# Design review: a nanobody against the flagellar brake protein YcgR

Target, YcgR from Thauera aminoaromatica: MAELSTPSPASPAPLDGGRGDELEKFTLRGARQILQLLQDLITHRGLITAHTGGGHSFMTAVLKVDEERGRVVLDPSPDPQANRRALAAPRLTCVTQLDGIRIQFPLVGLGEGQDKGRPALFAPLPAEMLRLQRREFYRLQVPLAHELSCLLKAEDLARKPVEVSARVIDIGAGGVAVVVPTGAAEFVIGGTLPACRLALPDGEPIELDLEVRNLNRQTQRNGTEQLRVGLRFAALPRAADTRIQRYIFKTERALNAKARGGL

Starting nanobody: DVQLVESGGGLVQAGGSLRLSCAASGFTFSHYAMYWGRQAPGKGREWVSGISKGTGSEAYASSVKGRFTISRDNAKNTLYLQMNNLKPEDTALYYCAKQDYQLPYFSYWGQGTQVTVSS

Here is the predicted structure of the unmutated complex.
């Protein structure tokens, strides 16, 4: 059987793209490493965004690893349409985070069945997993209690200025991820948002320019759609960088103290 | 099925102009952000420009800002790239792409149209 007859992107070129070789050093291919990472996801009850193609995704979790059969067991969606799309997809691209580190892996050959009498999805173990453990990729998961927000200066469908207060869900040295209601503003990858305002707990909001790096449409379990917008800091002033790093450091220390028994 | 067909490429002298078109079918064109990318011989694929859905906010790579203009005609399901003041380094195969909201892997690309800029 001939493969694709013309070169076309087997995967999309991201706006940072052309960096596939840099990601190779973060790619796990050892069976023991993969099993351990999957077990860590189970232990942390990590929620996984599973992308099925065509702009569709659903939330899932790894329920268990069946090492004897070489399979992972996934939680099915309560939405039957999402399950049908997943089963029809040639691959599922799974994305999650573990301790602020982005984890990504493909699943192929997804099937449905039962696990202890409950519906479940099954797939062979992934042949590789991406674990982006690098300072530039580290992202602190922002505690909900902090209610961090970023005022975005964006545009609507008619190119008229709008201001959107967006909740910050993660923050790192190079940027933030925010969520906005679908339709609140329009974004394009590569677009710039000048003079946005990031509200940190320790003073006046930081004025900064942001660049759109990724866009993900998400349906919450209650059916509400929102847009996750990945934003890069453009031309970050040194004083602003210092405040962001201080926030990350203090929050990590507080979270680590609670995890070790500050209850 | 999503189809993207690029046209309008050709051979042009440095300083000249070309207008690329991308005819789109198989999806509701006005509901998606659209992009132009290019690939020069021996180089990886480079993002060139994007336009948001609807009437369209525009974004440009720094190497083309001020020389290239992206636009869309939602009634004709067509994406355009007006390229002015072309330089030899603009020589590449130019592709249009449709936004996919899956992680960075999924933009449909067309077959491309060749632009060659001679000195």
């Amino acid at each position: 059987m001939a493969e694709l007859s013309t070169p076309s992107p087997a995967s999309p070129a991201p706006l940072d793209g052309g960096r596939g070789d840099e990601l190779e050093k973060f790619t796990l291919r050892g069976a023991r490493q993969i099993l351990q990472l999957l077990q860590d996801l189970i232990t942390h009850r990590g929620l996984i965004t599973a992308h099925t193609g065509g702009g569709h995704s659903f939330m899932t979790a790894v329920l268990k690893v069946d090492e004897e059969r070489g399979r992972v067991v996934l939680d099915p969606s309560p939405d039957p349409q999402a399950n049908r799309r997943a089963l029809a997809a040639p691959r599922l691209t799974c994305v999650t985070q573990l301790d602020g580190i982005r984890i990504q892996f493909p699943l192929v050959g997804l099937g449905e069945g039962q696990d202890k009498g409950r519906p479940a999805l099954f797939a062979p173990l992934p042949a590789e997993m991406l674990r982006l453990q690098r300072r530039e990729f580290y992202r602190l998961q922002v505690p909900l209690a902090h209610e961090l927000s970023c005022l975005l200066k964006a545009e609507d469908l008619a190119r008229k200025p709008v201001e959107v207060s967006a909740r910050v869900i993660d923050i790192g040295a190079g940027g933030v991820a925010v969520v906005v209601p679908t339709g609140a503003a329009e974004f394009v990858i590569g677009g710039t948002l000048p003079a946005c305002r990031l509200a940190l707990p320790d003073g006046e909001p930081i004025e900064l320019d942001l660049e759109v790096r990724n866009l993900n449409r998400q349906t919450q379990r209650n059916g509400t759609e929102q847009l996750r917008v990945g934003l890069r800091f453009a031309a970050l002033p040194r004083a602003a960088d210092t405040r962001i790093q201080r926030y990350i450091f203090k929050t990590e220390r507080a979270l680590n103290a609670k995890a070790r028994g500050g209850l | 099925d999503v189809q993207l067909v690029e046209s309008g490429g050709g051979l042009v002298q440095a300083g000249g102009s070309l207008r690329l078109s991308c005819a789109a079918s198989g999806f509701t064109f006005s509901h998606y952000a659209m992009y132009w990318g290019r690939q020069a011989p021996g180089k990886g694929r480079e993002w060139v420009s994007g336009i948001s859905k609807g009437t369209g906010s525009e974004a440009y790579a720094s190497s083309v800002k001020g020389r290239f203009t992206i636009s869309r005609d939602n009634a004709k399901n067509t994406l355009y790239l007006q390229m002015n003041n072309l330089k030899p380094e603009d020589t590449a195969l130019y592709y249009c792409a449709k936004q996919d909201y899956q992680l960075p892997y999924f933009s449909y690309w067309g077959q491309g149209t060749q632009v060659t800029v001679s000195s």

The site centred on the target's Glu186–Gly190 segment and Leu215–Arg217 strand. Binder Tyr35 lay against Val188 and Ile189, while binder Tyr101, in CDR3, rested on Leu215, Arg217 and Leu227. CDR2 faced a more charged patch that included target Glu155, Leu157, Arg159 and Glu186.

All structures and binding outcomes here came from prediction rather than measurement. Numbering runs sequentially along each chain and follows no antibody scheme. Each mutant was built on and compared with the reference, the best design up to that point.

## 1. H31S and K53S

Computationally, the mutant carrying H31S and K53S bound more favorably than the starting design, and it became the reference. In CDR2, Lys53 had packed against target Leu157 and formed a salt bridge with Glu186. In a shifted pose, Ser53 hydrogen-bonded to Glu186, suggesting that a small neutral donor could serve here. In CDR1, Ser31 grazed target Arg217, whereas His31 had lacked a stable contact. Neither substitution was tested alone.

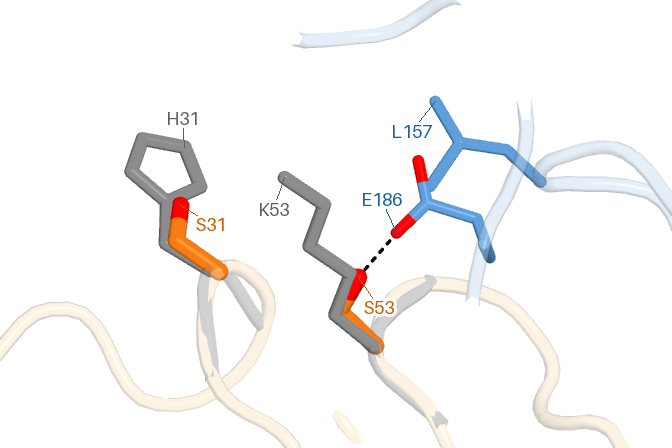
K53S and H31S near target Leu157 and Glu186 (blue), with old side chains gray, new ones orange and the old binder overlaid on the new pose. In every panel, a dashed line is a polar contact in that particular model; the description keeps to bonds found in a majority of the models.

## 2. S31H and E58Y

There was reason to expect that S31H with E58Y made binding much weaker, and both were dropped. The mutant could not be placed reliably on the target. Tyrosine lacks the charge that had paired CDR2 Glu58 with target Arg159, a plausible cost, but one inseparable from the return of His31.

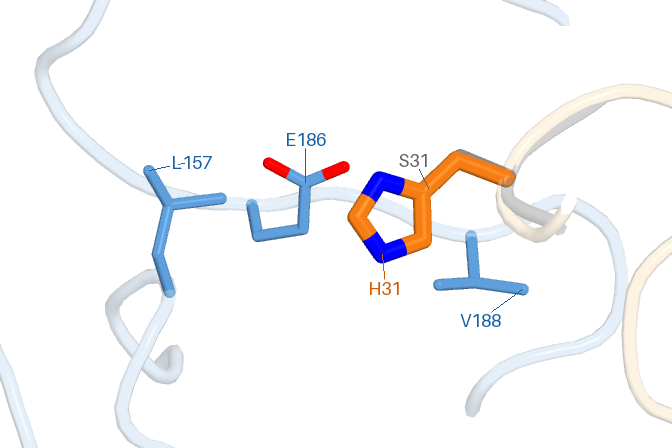
S31H with target Leu157, Glu186 and Val188, the old binder overlaid on the new pose.

## 3. S31H and A59E

Our calculations indicated that S31H with A59E strongly disfavored complex formation, so the reference stood. CDR2 Ala59 had sat against target Gly190, where a longer, charged side chain might fit poorly. No dependable pose emerged to support that reading over an effect of His31.

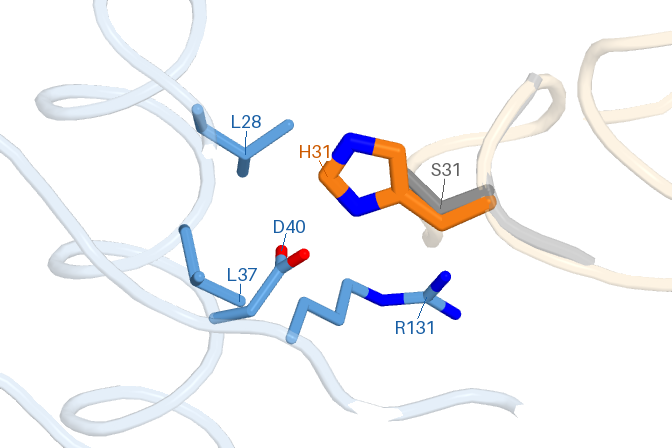
S31H with target Leu28, Leu37, Asp40 and Arg131, the old binder overlaid on the new pose.

## 4. F27R and S31H

F27R with S31H was predicted to impair binding severely and was not kept. CDR1 Phe27 had made no lasting target contact, and the mutant's placement was uncertain, so contacts did not explain the loss. An aromatic residue here often supports the CDR1 fold, which arginine may have disturbed.

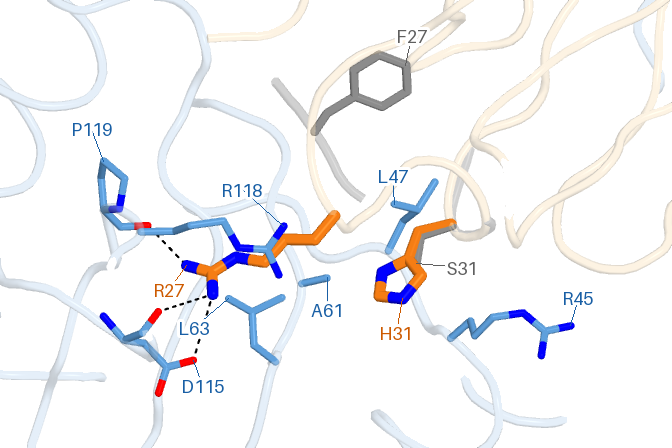
F27R and S31H with target residues including Arg45, Leu47 and Asp115, the old binder overlaid on the new pose.

## 5. S31H and K98M

Computationally, the mutant carrying S31H and K98M bound far less favorably than the reference, and it was set aside. It had no convincing pose. Lys98, at the base of CDR3, had not steadily engaged the target, so any effect of methionine was presumably indirect.

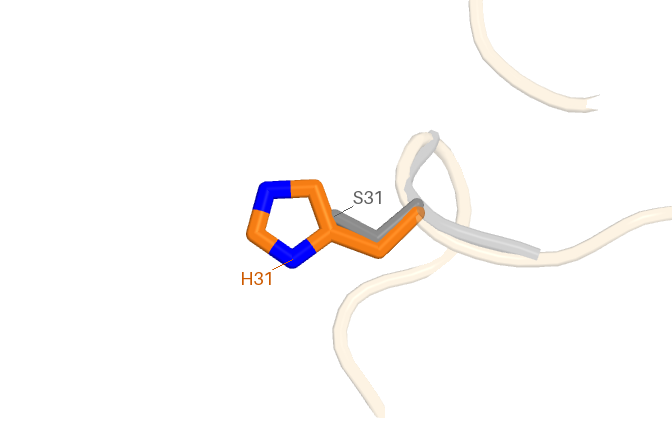
S31H with the old binder overlaid on the new pose and no target residue close enough to draw.

## 6. F27M and S31H

F27M with S31H was expected to make binding much weaker, leaving the reference unchanged. Position 27 stayed hydrophobic, yet again no reliable pose formed. As the substitution shared by mutants 2–6, S31H was the simplest suspect, although it was never isolated and the starting design had docked with His31. Losing the faint contact between Ser31 and target Arg217 hardly explained such large effects.

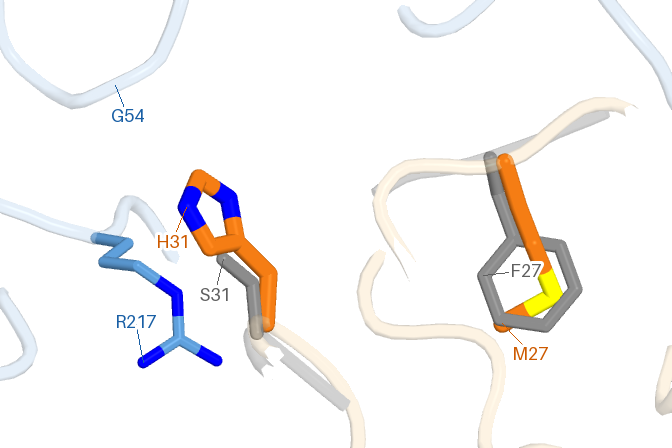
S31H and F27M with target Gly54 and Arg217, the old binder overlaid on the new pose.

## 7. P104G

Our calculations indicated that P104G strongly favored complex formation, and this mutant became the reference. CDR3 Pro104 had only brushed target Ser8 and Asn216. With Gly104, the pose shifted and a hydrogen bond joined its backbone to that of target Leu215. Proline has no amide hydrogen and restricts the chain, so glycine likely freed the loop to pair with the target strand.

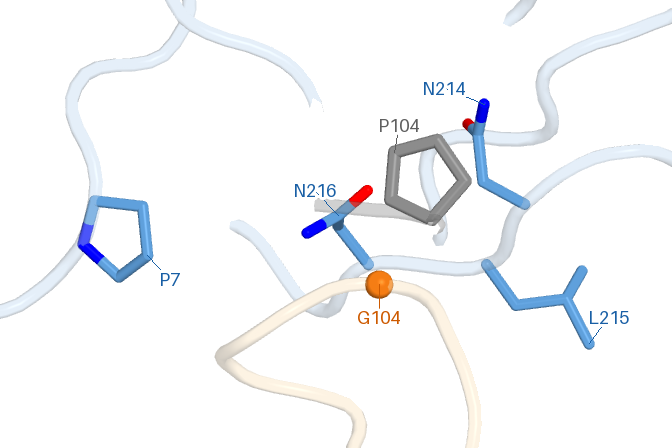
P104G with target Pro7, Asn214, Leu215 and Asn216.

## 8. G54M and Y101W

G54M with Y101W was predicted to impair binding greatly, and neither was retained. Tyr101 had packed against target Leu215, Arg217 and Leu227 and shared a backbone hydrogen bond with Arg217. CDR2 Gly54 had just reached target Leu157. Added bulk could have crowded either spot, but without a trustworthy pose the cause remained open.

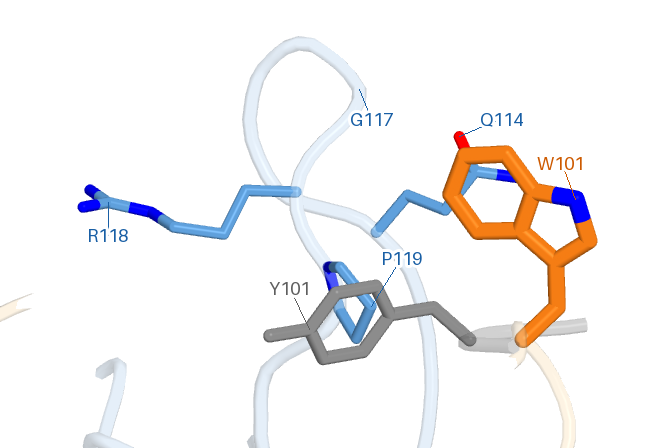
Y101W with target Gln114, Gly117, Arg118 and Pro119, the old binder overlaid on the new pose.

## 9. Q102Y and F106L

Computationally, the mutant carrying Q102Y and F106L in CDR3 bound less favorably than the reference, and it was discarded. Tyr102 preserved a backbone hydrogen bond to target Asn216 and added packing against Leu47. Phe106 had contacted target Ile189, whereas Leu106 met Leu4 in a shifted pose that also brought the framework against target Leu4 and Thr6. These contacts with the N-terminal tail may have been a poor exchange for aromatic packing at the centre of the site.

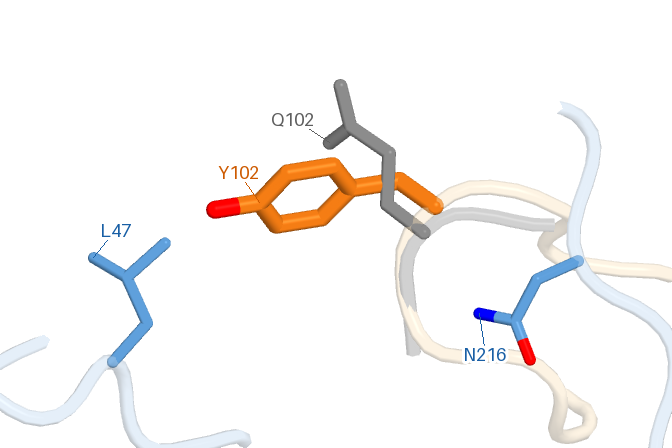
Q102Y with target Leu47 and Asn216, the old binder overlaid on the new pose.

## 10. A59F and Q102Y

There was reason to expect that A59F with Q102Y made binding much weaker, so the reference held. Phe59 spread beyond target Gly190 onto Val188 and Gly191, but the binder adopted a different pose, and the backbone bond from position 102 moved from target Asn216 to Arg217. The ring at 59 may have displaced the binder, although Tyr102 could also have contributed.

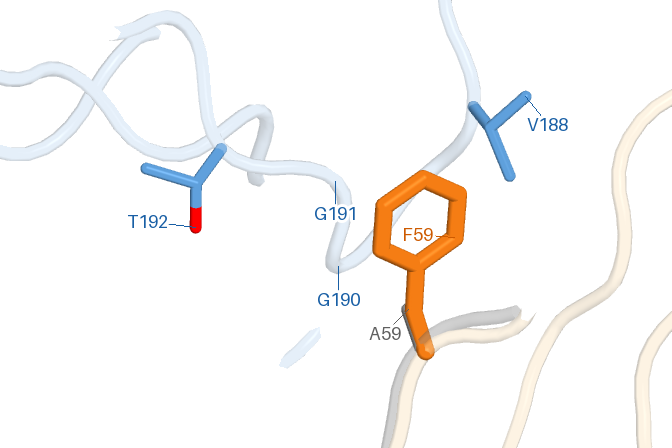
A59F with target Val188, Gly190, Gly191 and Thr192, the old binder overlaid on the new pose.

## 11. T55G and Q102E

Our calculations indicated that T55G with Q102E favored complex formation, and both entered the reference. Thr55 had hydrogen-bonded to target Leu157, whereas the Gly55 backbone bonded to Arg159 and Glu186. As the pose shifted, binder Ser52 and Gly54 gained hydrogen bonds to Glu186 and Ser53 lost its own. Glu102 kept the backbone bond to target Asn216. The contacts suggested that a more flexible CDR2 settled around Glu186, though neither substitution could be credited alone.

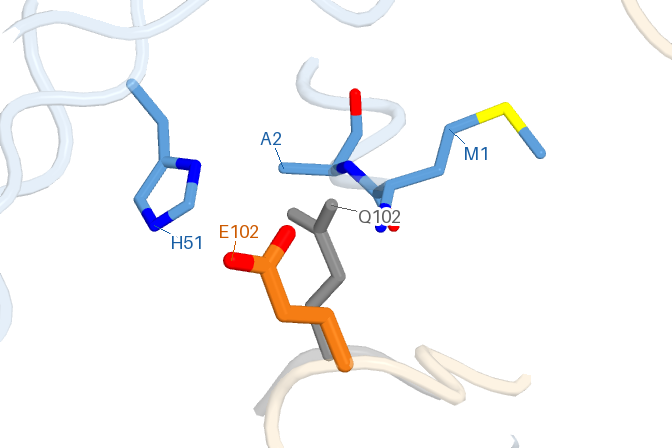
Q102E with target Met1, Ala2 and His51, the old binder overlaid on the new pose.

## 12. G104M and Y105L

G104M with Y105L was predicted to impair binding and was not carried forward. Met104 packed against target Asn214 and Asn216 but lacked glycine's backbone bond to Leu215, and binder Gln99 also lost hold of Leu215 as the pose shifted. Tyr105 had lain on target Leu15 and Leu132; Leu105 bonded to the Leu15 backbone and touched Asp16, Arg102 and Leu132. The new contacts apparently did not make up for the looser pairing with the strand.

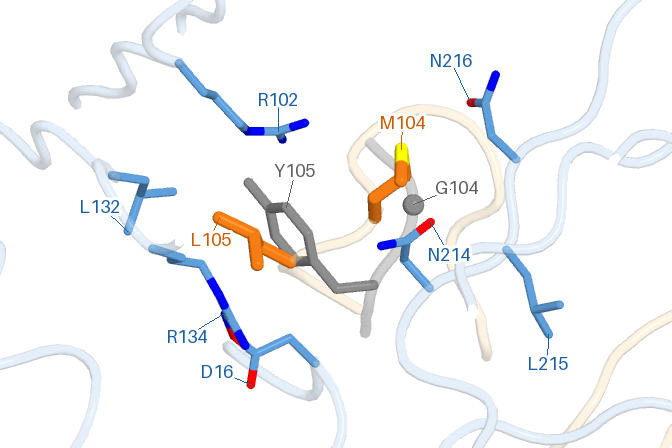
Y105L and G104M with target residues including Asp16, Leu132, Asn214, Leu215 and Asn216.

## 13. Y35N

Computationally, the Y35N mutant bound far less favorably than the reference, and it was dropped. Tyr35, at the end of CDR1, had covered target Val188 and Ile189 and hydrogen-bonded to the Ile189 backbone. Asparagine gave no reliable pose; though able to hydrogen-bond, it was probably too short and polar to replace the ring.

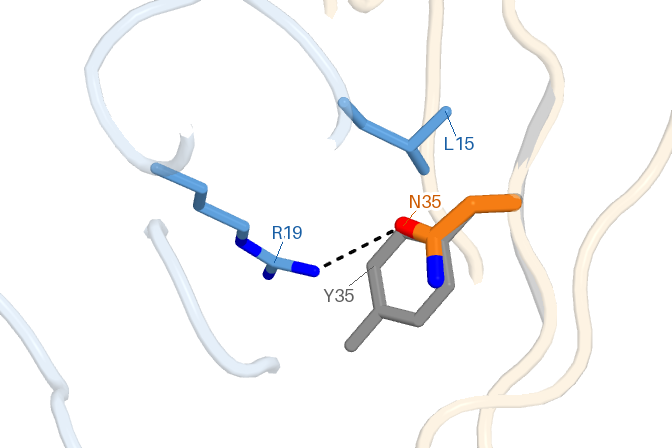
Y35N with target Leu15 and Arg19, the old binder overlaid on the new pose.

## 14. Y35L

There was reason to expect that Y35L made binding much weaker, so Tyr35 stayed. Leu35 contacted target Leu15 instead of Val188 and Ile189, and the shifted binder lost hydrogen bonds from Ser31 to target Arg217 and from Ser52 to target Glu186. Together with Y35N, this suggested that neither polarity nor hydrophobicity alone could match tyrosine's reach, ring and hydroxyl.

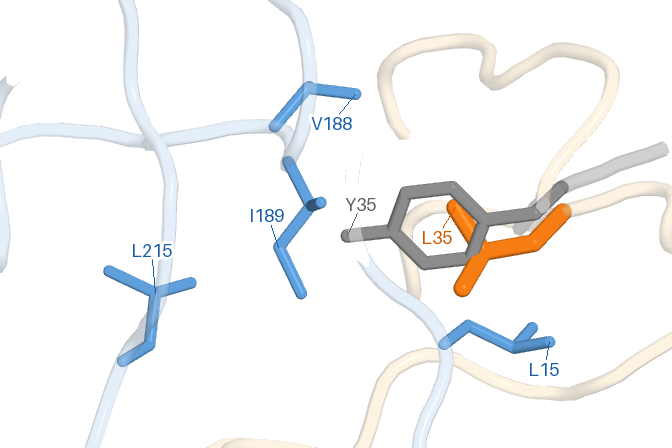
Y35L with target Leu15, Val188, Ile189 and Leu215.

## The design and its site

Mutant 11 was the best overall. It carried H31S, K53S, T55G, Q102E and P104G and was predicted to bind far better than the start, with a confidently modelled interface.

Final sequence: DVQLVESGGGLVQAGGSLRLSCAASGFTFSSYAMYWGRQAPGKGREWVSGISSGGGSEAYASSVKGRFTISRDNAKNTLYLQMNNLKPEDTALYYCAKQDYELGYFSYWGQGTQVTVSS

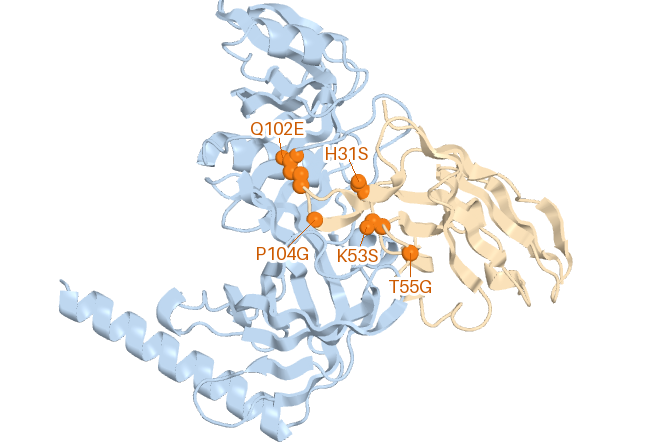
The final complex, with the target pale blue, the binder pale orange and side chains that differ from the start as orange spheres.

The predictions favored a binder that combined aromatic packing with backbone hydrogen bonds. The clearest evidence, from single substitutions, supported tyrosine at 35 against target Val188 and Ile189, and glycine at 104 beside target Leu215. Paired substitutions gave more tentative support to small CDR2 residues around target Glu186, glutamate at 58 opposite target Arg159, and alanine at 59 against target Gly190. They also favored keeping binder Tyr101 on the Leu215–Arg217 strand, Tyr105 on Leu15 and Leu132, and Phe106 on Ile189.

The predictions argued against asparagine or leucine at 35 and proline at 104 and, less directly, against histidine at 31 and added bulk at 54, 59, 101 or 104. New contacts elsewhere did not improve predicted binding when the hold on target Ile189 or Leu215 was loosened.